# A nanobody against a Rossmann-fold oxidoreductase

A proline in a loop of the target touched three parts of the starting nanobody at once: the framework, CDR2 and CDR3. The target was an NAD-binding Rossmann-fold oxidoreductase from Betaproteobacteria, possibly a single domain of it.

Target sequence: MHRLRLAVVGLGEAGRAHAERLRDHDDCVLAAVCDPVPGAIERVAGYGVPRFHRLAELLDALRPDGVILAMPAASQVEAAL

Starting nanobody: DVQLVESGGGLVQPGGSLRLSCAASGRTVSDVIMGWFRQAPGKAREFVVAISSSGITMDAVSLEGRFTISRDNAKNTVYLQINSLRPEDTAVYYCASLEPGERIGSFEPEEFAYWGQGTLVTVSS

Modelled complex:
């Protein structure tokens, strides 16, 4: 496999920017997106990848090469609880 | 020998529904990740839905929940239910799977080891 398979967690402006850059990058591919916040999915409707609500579910279903965490620290703590 | 055979394609009207079947042999559908892909004319093959060995279903966000995968272990068959059909859904639909025990890193087509011949779905405008 010659492209890094990356998941993006957090679909705010920063997360969406990361996901868009992965779509344009020759060395990476977007594997999945993840956001625990309801309604975040509409902001990424053009993506042909699955969406997960919890990172644990994503990692149970897939084995990506890496995960980009694009949530504010406070939101990451709330998602973990 | 692993063999995946799709069926159920055809001509449908916009707003209609269709169920595709993928009968598997040489592989138990509950032991592997099974997926559906599609390829519209002139486009790359793209991910639609998948089901894990444990029964977790996954669908491409871009398809807005109109596509549902299910599994019948007794018949060793997976199904793709397509609702609210649109002309953009016109494509050849492919069933695909991994080897048992393999983990997937993305739903890019090259990650899947076995493919069916495809079944054509045409949505008239």
């Amino acid at each position: 496999m010659h492209r890094l398979r990356l998941a993006v967690v957090g679909l705010g402006e920063a997360g969406r920017a990361h996901a868009e850059r992965l779509r344009d990058h020759d060395d990476c591919v977007l594997a999945a997106v993840c956001d625990p916040v309801p309604g975040a999915i509409e902001r990424v409707a053009g993506y042909g990848v699955p969406r997960f609500h919890r990172l644990a579910e994503l990692l149970d279903a897939l084995r990506p090469d890496g995960v980009i965490l694009a949530m504010p620290a406070a939101s990451q703590v709330e998602a973990a609880l | 020998d692993v063999q995946l055979v799709e069926s159920g394609g055809g001509l449908v009207q916009p707003g209609g529904s269709l169920r595709l079947s993928c009968a598997a042999s040489g592989r138990t559908v509950s032991d592997v990740i099974m997926g559906w892909f599609r390829q519209a004319p002139g486009k790359a093959r793209e991910f639609v839905v998948a089901i894990s060995s444990s029964g977790i279903t996954m669908d491409a966000v871009s398809l807005e929940g109109r596509f549902t995968i299910s599994r019948d272990n007794a018949k060793n068959t997976v199904y793709l239910q397509i609702n609210s059909l649109r002309p953009e859904d016109t494509a050849v639909y492919y069933c695909a799977s991994l080897e048992p025990g393999e983990r997937i890193g993305s739903f890019e087509p090259e990650e899947f080891a076995y493919w069916g011949q495809g079944t054509l779905v045409t949505v008239s405008s």

That proline was target Pro50, and the site around it included Leu62, Arg5 and Arg63. Numbering runs sequentially along each chain, not by an antibody scheme, and residues belong to the binder unless assigned to the target. Every structure and every effect on binding described here was computed, and none was measured. Each round made one mutation in the parent, the best design up to that point.

## Round 1: phenylalanine 107 to valine

Phe107 in CDR3 rested on target Pro50 and Leu62. The valine variant was predicted to come out ahead and became the parent. Val107 kept only target Pro50, while Ser52 and Ile56 gained contact with target Ala61. The smaller side chain may have let CDR2 settle closer.

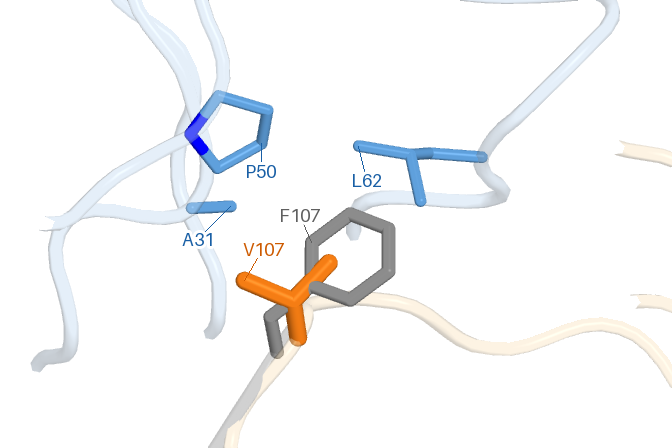
Phenylalanine 107 (gray) to valine (orange), with target Ala31, Pro50 and Leu62 in blue. Here and below, any dashes link polar atoms that lie close in one sampled model; a bond that most other predictions lack is treated as absent in the text.

## Round 2: glycine 105 to glutamate

Gly105 in CDR3 grazed target Arg5, Ala31, Arg63 and Pro64. The glutamate variant was expected to bind far worse and was dropped. It could not be placed reliably on the target. Despite the two nearby arginines, there may have been no room for an acidic side chain.

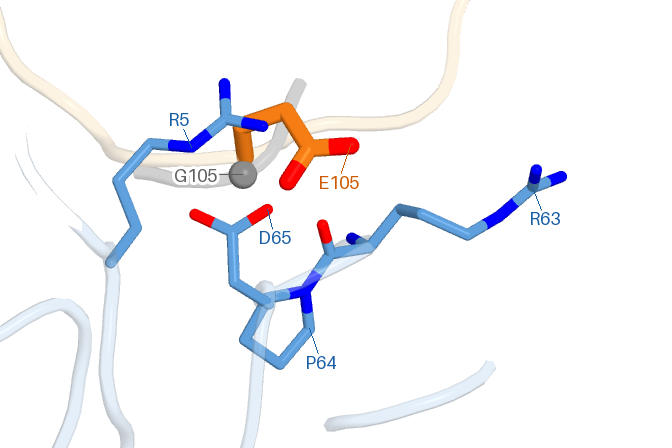
Glycine 105 to glutamate, laid onto the parent's pose, with target Arg5, Arg63, Pro64 and Asp65.

## Round 3: glycine 105 to phenylalanine

The same glycine, lying lightly against the target, was given an aromatic ring. Predicted binding deteriorated sharply, and glycine stayed. Again no dependable arrangement of the complex emerged. Two such different replacements faring alike suggested a tight space, or a backbone conformation that only glycine adopts easily.

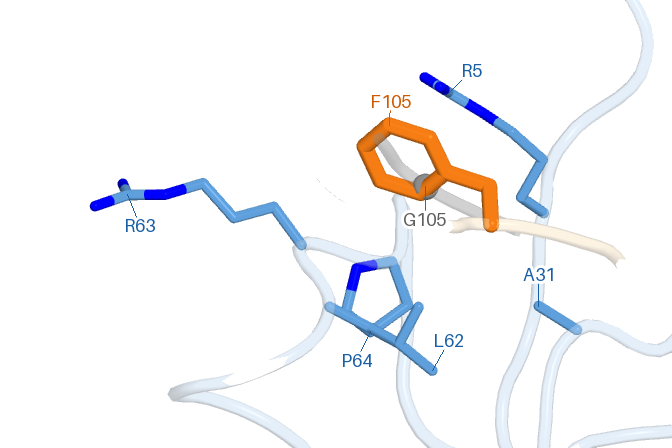
Glycine 105 to phenylalanine, with target Arg5, Ala31, Leu62, Arg63 and Pro64.

## Round 4: glutamate 102 to arginine

Glu102 in CDR3 had no lasting contact with the target. Introducing arginine severely impaired modelled binding, so the parent stood. Arg102 found no partner either, while Val61 and Ser62 lost target Ala45 and Arg103 lost its hydrogen bond to target Leu59. Direct contacts did not explain the result, though reversing a charge near an arginine-rich site may have contributed.

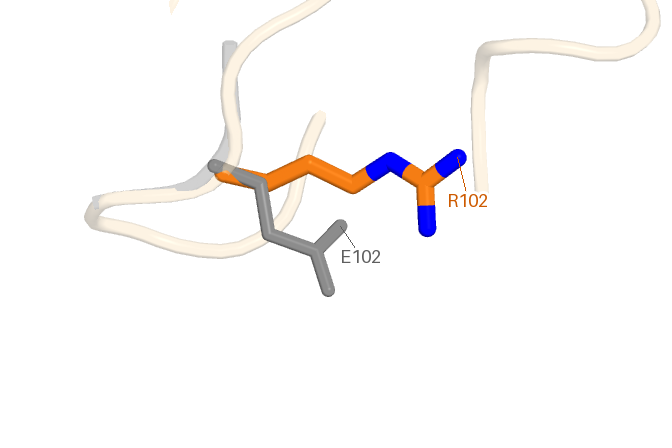
Glutamate 102 to arginine, with no target residue close enough to draw.

## Round 5: arginine 103 to glutamine

Arg103 in CDR3 hydrogen-bonded to the backbone of target Leu59 and Asp60 and lay against the similarly charged target Arg63. Computed affinity with glutamine stood about level with that of the parent, which was kept. Gln103 retained only the packing on target Arg63, so relief from repulsion may have offset the lost bonds.

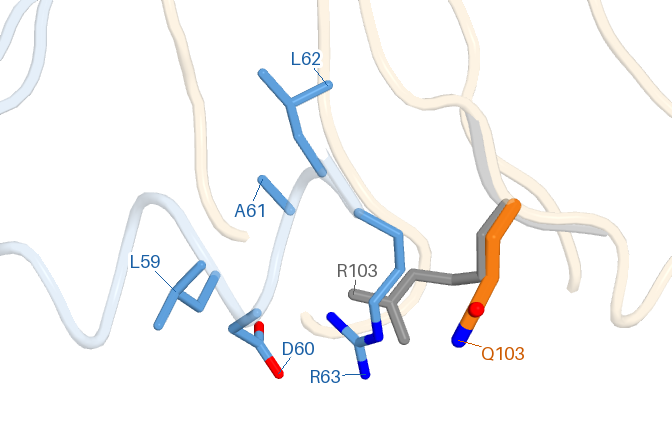
Arginine 103 to glutamine, with target Leu59 through Arg63.

## Round 6: serine 106 to glycine

Ser106 in CDR3 sat against target Arg5 and Ala31. The glycine variant was predicted to fall behind the parent and was set aside. Gly106 only brushed those residues, Met58 lost target Ala61, and Val61 and Ser62 lost target Ala45. Serine probably filled a small space and steadied the loop.

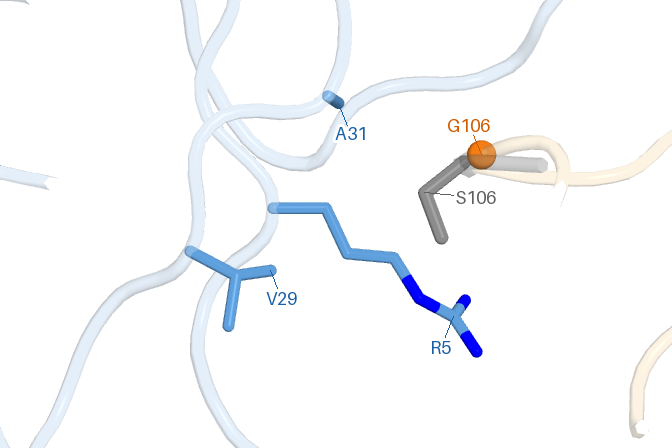
Serine 106 to glycine, with target Arg5, Val29 and Ala31.

## Round 7: isoleucine 56 to leucine

Ile56 in CDR2 leaned on a target helix at Glu57, Asp60 and Ala61. The leucine variant was expected to bind far worse and was not kept. No trustworthy pose was found, so contacts could not explain why shifting one methyl group cost so much.

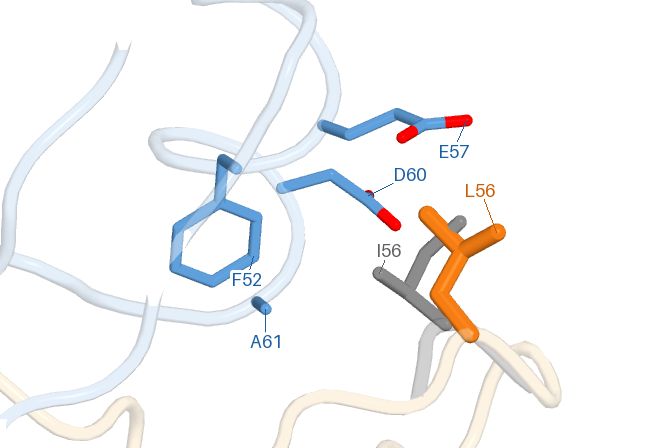
Isoleucine 56 to leucine, laid onto the parent's pose, with target Phe52, Glu57, Asp60 and Ala61.

## Round 8: glutamate 111 to tryptophan

Glu111 in CDR3 formed a salt bridge with target Arg5. Predicted binding deteriorated with tryptophan, and glutamate stayed. The ring lay against the arginine, but Met58, Arg103 and Glu108 lost contacts with target Ala61, Leu59 and Val29, respectively. Packing apparently could not replace the charge pair.

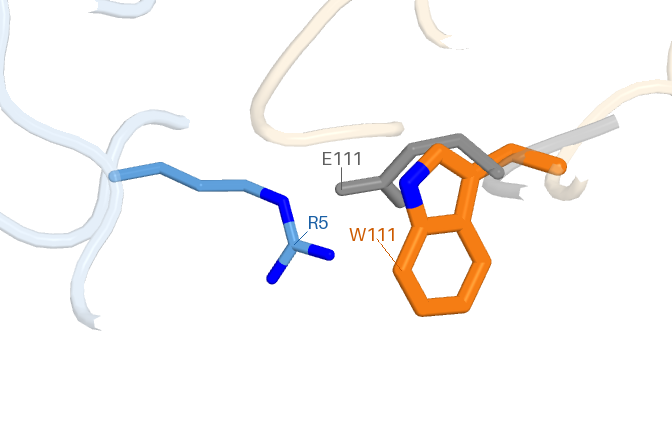
Glutamate 111 to tryptophan, with target Arg5.

## Round 9: serine 106 to phenylalanine

Ser106, beside target Arg5 and Ala31, was enlarged this time. Introducing phenylalanine greatly impaired computed binding, leaving the parent unchanged. Phe106 kept both partners and reached target Val29, yet Met58, Val61 and Ser62 lost the same contacts as with glycine. The ring may have gained local packing by shifting the rest of the binder.

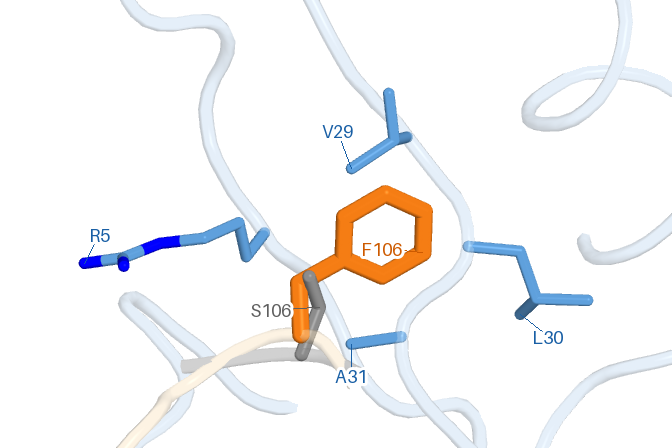
Serine 106 to phenylalanine, with target Arg5, Val29, Leu30 and Ala31.

## Round 10: isoleucine 104 to proline

Ile104 in CDR3 touched target Leu62 and made a backbone hydrogen bond with target Arg63. Predicted affinity with proline stood above that of the parent, and Pro104 was carried forward alongside Val107.

Both contacts survived. Ser52 gained a hydrogen bond to target Asp60, and Arg103 settled onto target Ala61 and Leu62. In exchange, Ile56 left target Ala61, Asp59 stopped packing against target Arg51, and Arg103 lost its bond to target Asp60. Proline restricts the backbone and may have held the loop in a shape that suited the site.

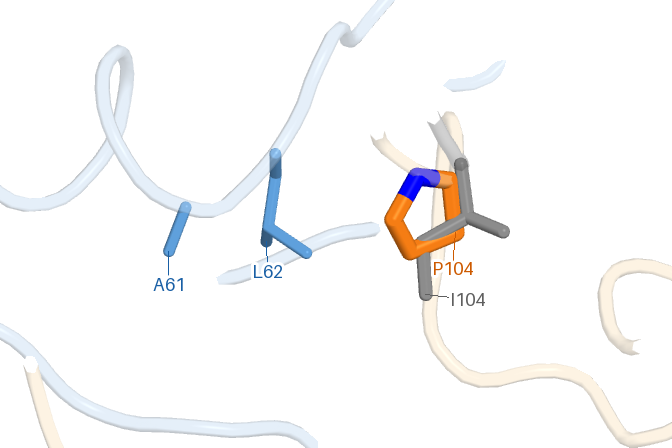
Isoleucine 104 to proline, with target Ala61 and Leu62.

## Round 11: valine 107 to serine

Val107 lay against target Pro50. The serine variant was predicted to come out roughly level with the parent, and valine was retained. Ser107 held the same contact, and Asp59 regained its packing on target Arg51. Small size seemed to matter more here than hydrophobicity.

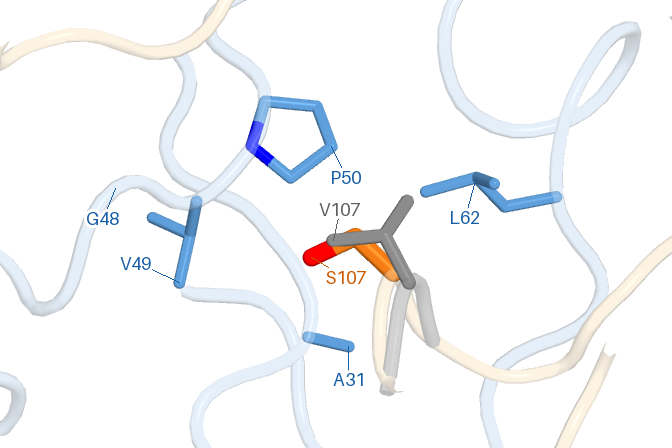
Valine 107 to serine, with target Ala31, Gly48, Val49, Pro50 and Leu62.

## Round 12: isoleucine 56 to alanine

In this parent, Ile56 touched target Glu57 and Asp60. The alanine variant was expected to bind worse and was discarded. Ala56 only skimmed target Asp60, suggesting that it gave up packing on the helix and offered nothing in return.

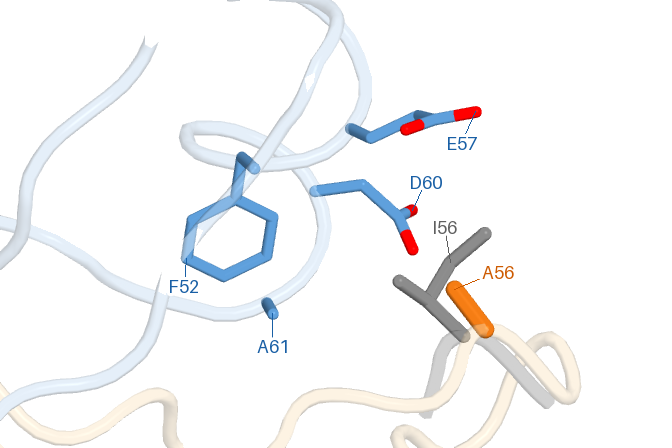
Isoleucine 56 to alanine, with target Phe52, Glu57, Asp60 and Ala61.

## Round 13: proline 104 to leucine

Pro104 met target Leu62 and bonded to the backbone of target Arg63. Modelled binding deteriorated with leucine, so proline stayed. Leu104 kept both contacts and Ile56 regained target Ala61, but the Ser52 and Arg103 contacts that had arrived with proline vanished. This supported loop shape as the source of proline's advantage.

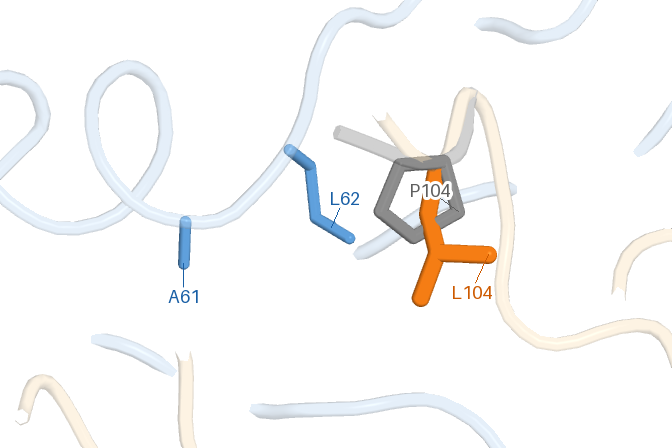
Proline 104 to leucine, with target Ala61 and Leu62.

## Round 14: valine 107 to asparagine

Val107, still on target Pro50, was exchanged for an amide. Introducing asparagine impaired predicted binding, and valine remained. Asn107 reached the same proline, but Val61 lost its packing on target Tyr47. Since serine had been tolerated, the larger polar group was perhaps harder to accommodate.

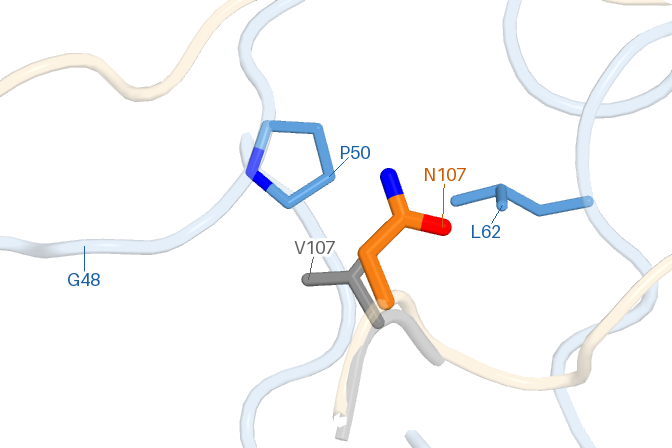
Valine 107 to asparagine, with target Gly48, Pro50 and Leu62.

## Round 15: isoleucine 56 to proline

Ile56 rested on target Glu57 and Asp60. Computed affinity with proline stood about level with the parent's, and isoleucine was kept. Pro56 made no persistent contact, Ser52 lost target Asp60 and Ala61, and Asp59 lost its backbone bond to target Arg51, while Val107 gained target Val49. The contacts did not explain why these losses were tolerated.

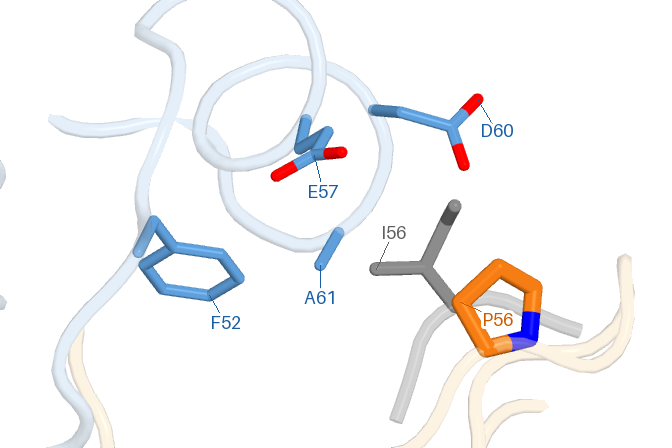
Isoleucine 56 to proline, with target Phe52, Glu57, Asp60 and Ala61.

## Round 16: proline 104 to glutamine

Pro104 packed against target Leu62 and shared a backbone bond with target Arg63. The glutamine variant was predicted to fall far behind and was dropped. Gln104 kept the bond but lost the packing, and the Ser52 and Arg103 contacts went as they had with leucine. It probably sacrificed both loop shape and a hydrophobic contact.

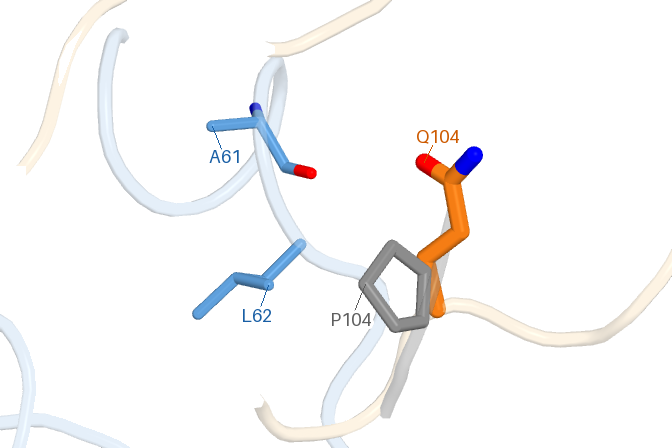
Proline 104 to glutamine, with target Ala61 and Leu62.

## Round 17: glutamate 111 to arginine

Glu111 lay against target Arg5 and paired with its charge. The arginine variant was expected to bind worse, so the parent stood. Arg111 put two positive charges close together, and Ser52 lost its bond to target Asp60. Losing the salt bridge was the likely cost, perhaps with some repulsion.

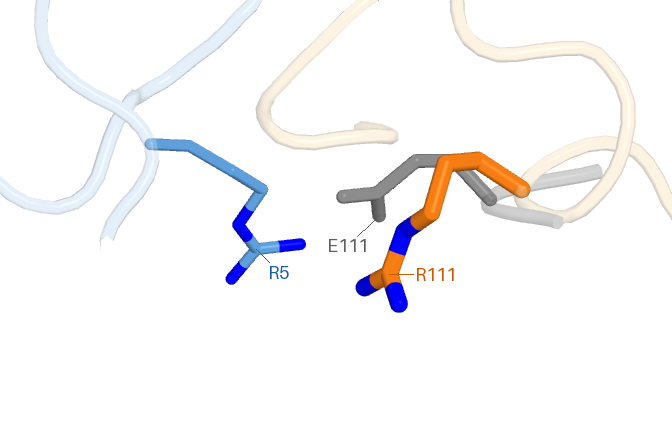
Glutamate 111 to arginine, with target Arg5.

## Round 18: glutamate 111 to serine

The same partner of target Arg5 was made small and neutral. Predicted binding deteriorated, and glutamate was retained. Ser111 had no stable contact, and nothing was lost elsewhere, which pointed to the interaction with the arginine itself as what mattered.

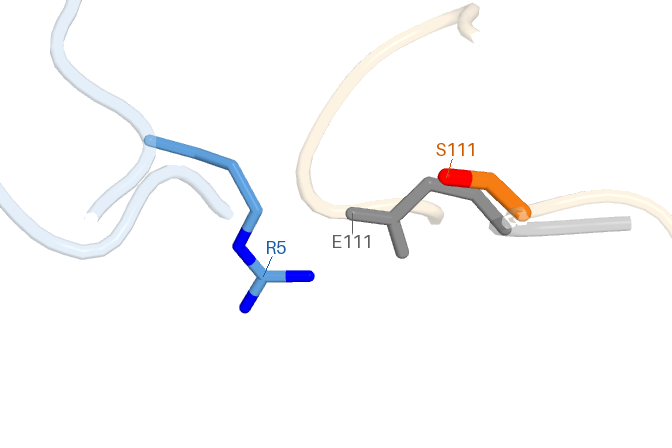
Glutamate 111 to serine, with target Arg5.

## Round 19: isoleucine 56 to methionine

Ile56, against target Glu57 and Asp60, was given a longer, unbranched side chain. Introducing methionine impaired modelled binding, and isoleucine stayed. Met56 added target Phe52, but Ser52 lost its bond to target Asp60, Asp59 its backbone bond to target Arg51, and Val61 its packing on target Tyr47. The extra reach may have displaced its neighbours.

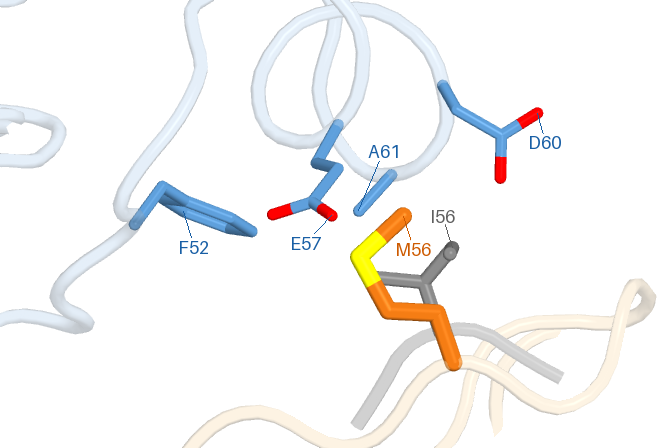
Isoleucine 56 to methionine, with target Phe52, Glu57, Asp60 and Ala61.

## The design with phenylalanine 107 to valine and isoleucine 104 to proline

The best design carried these two mutations and was predicted to bind far better than the starting nanobody. Its interface was modelled with moderate confidence.

Final sequence: DVQLVESGGGLVQPGGSLRLSCAASGRTVSDVIMGWFRQAPGKAREFVVAISSSGITMDAVSLEGRFTISRDNAKNTVYLQINSLRPEDTAVYYCASLEPGERPGSVEPEEFAYWGQGTLVTVSS

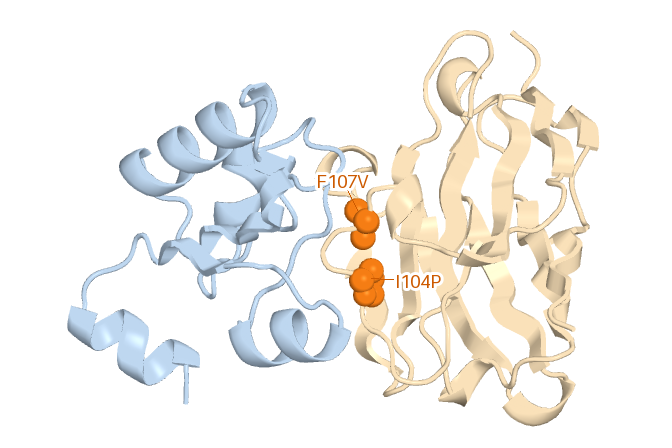
The final complex, target in pale blue and binder in pale orange, with binder Val107 and Pro104 as orange spheres.

The predictions favored a compact CDR3 with proline at 104 against target Leu62, glycine at 105, serine at 106 beside target Arg5 and Ala31, and valine or serine at 107 on target Pro50. They also favored glutamate at 111 to pair with target Arg5. Position 103 accepted arginine or glutamine, and position 56 did best with isoleucine or proline.

Phe47, Met58 and the stretch from Asp59 to Ser62 supplied packing and backbone hydrogen bonds around the target's Pro50 loop, while Ser52 and Ser54 bonded to target Asp60. None of these was mutated, so their preferences remained untested.

The predictions argued against large side chains at 105 and 106, glycine at 106, phenylalanine or asparagine at 107, arginine at 102, leucine and especially glutamine at 104, and removing the acid at 111. At 56 they disfavored alanine, methionine and, above all, leucine. Extra contact from a bigger side chain did not help when contacts elsewhere were lost with it.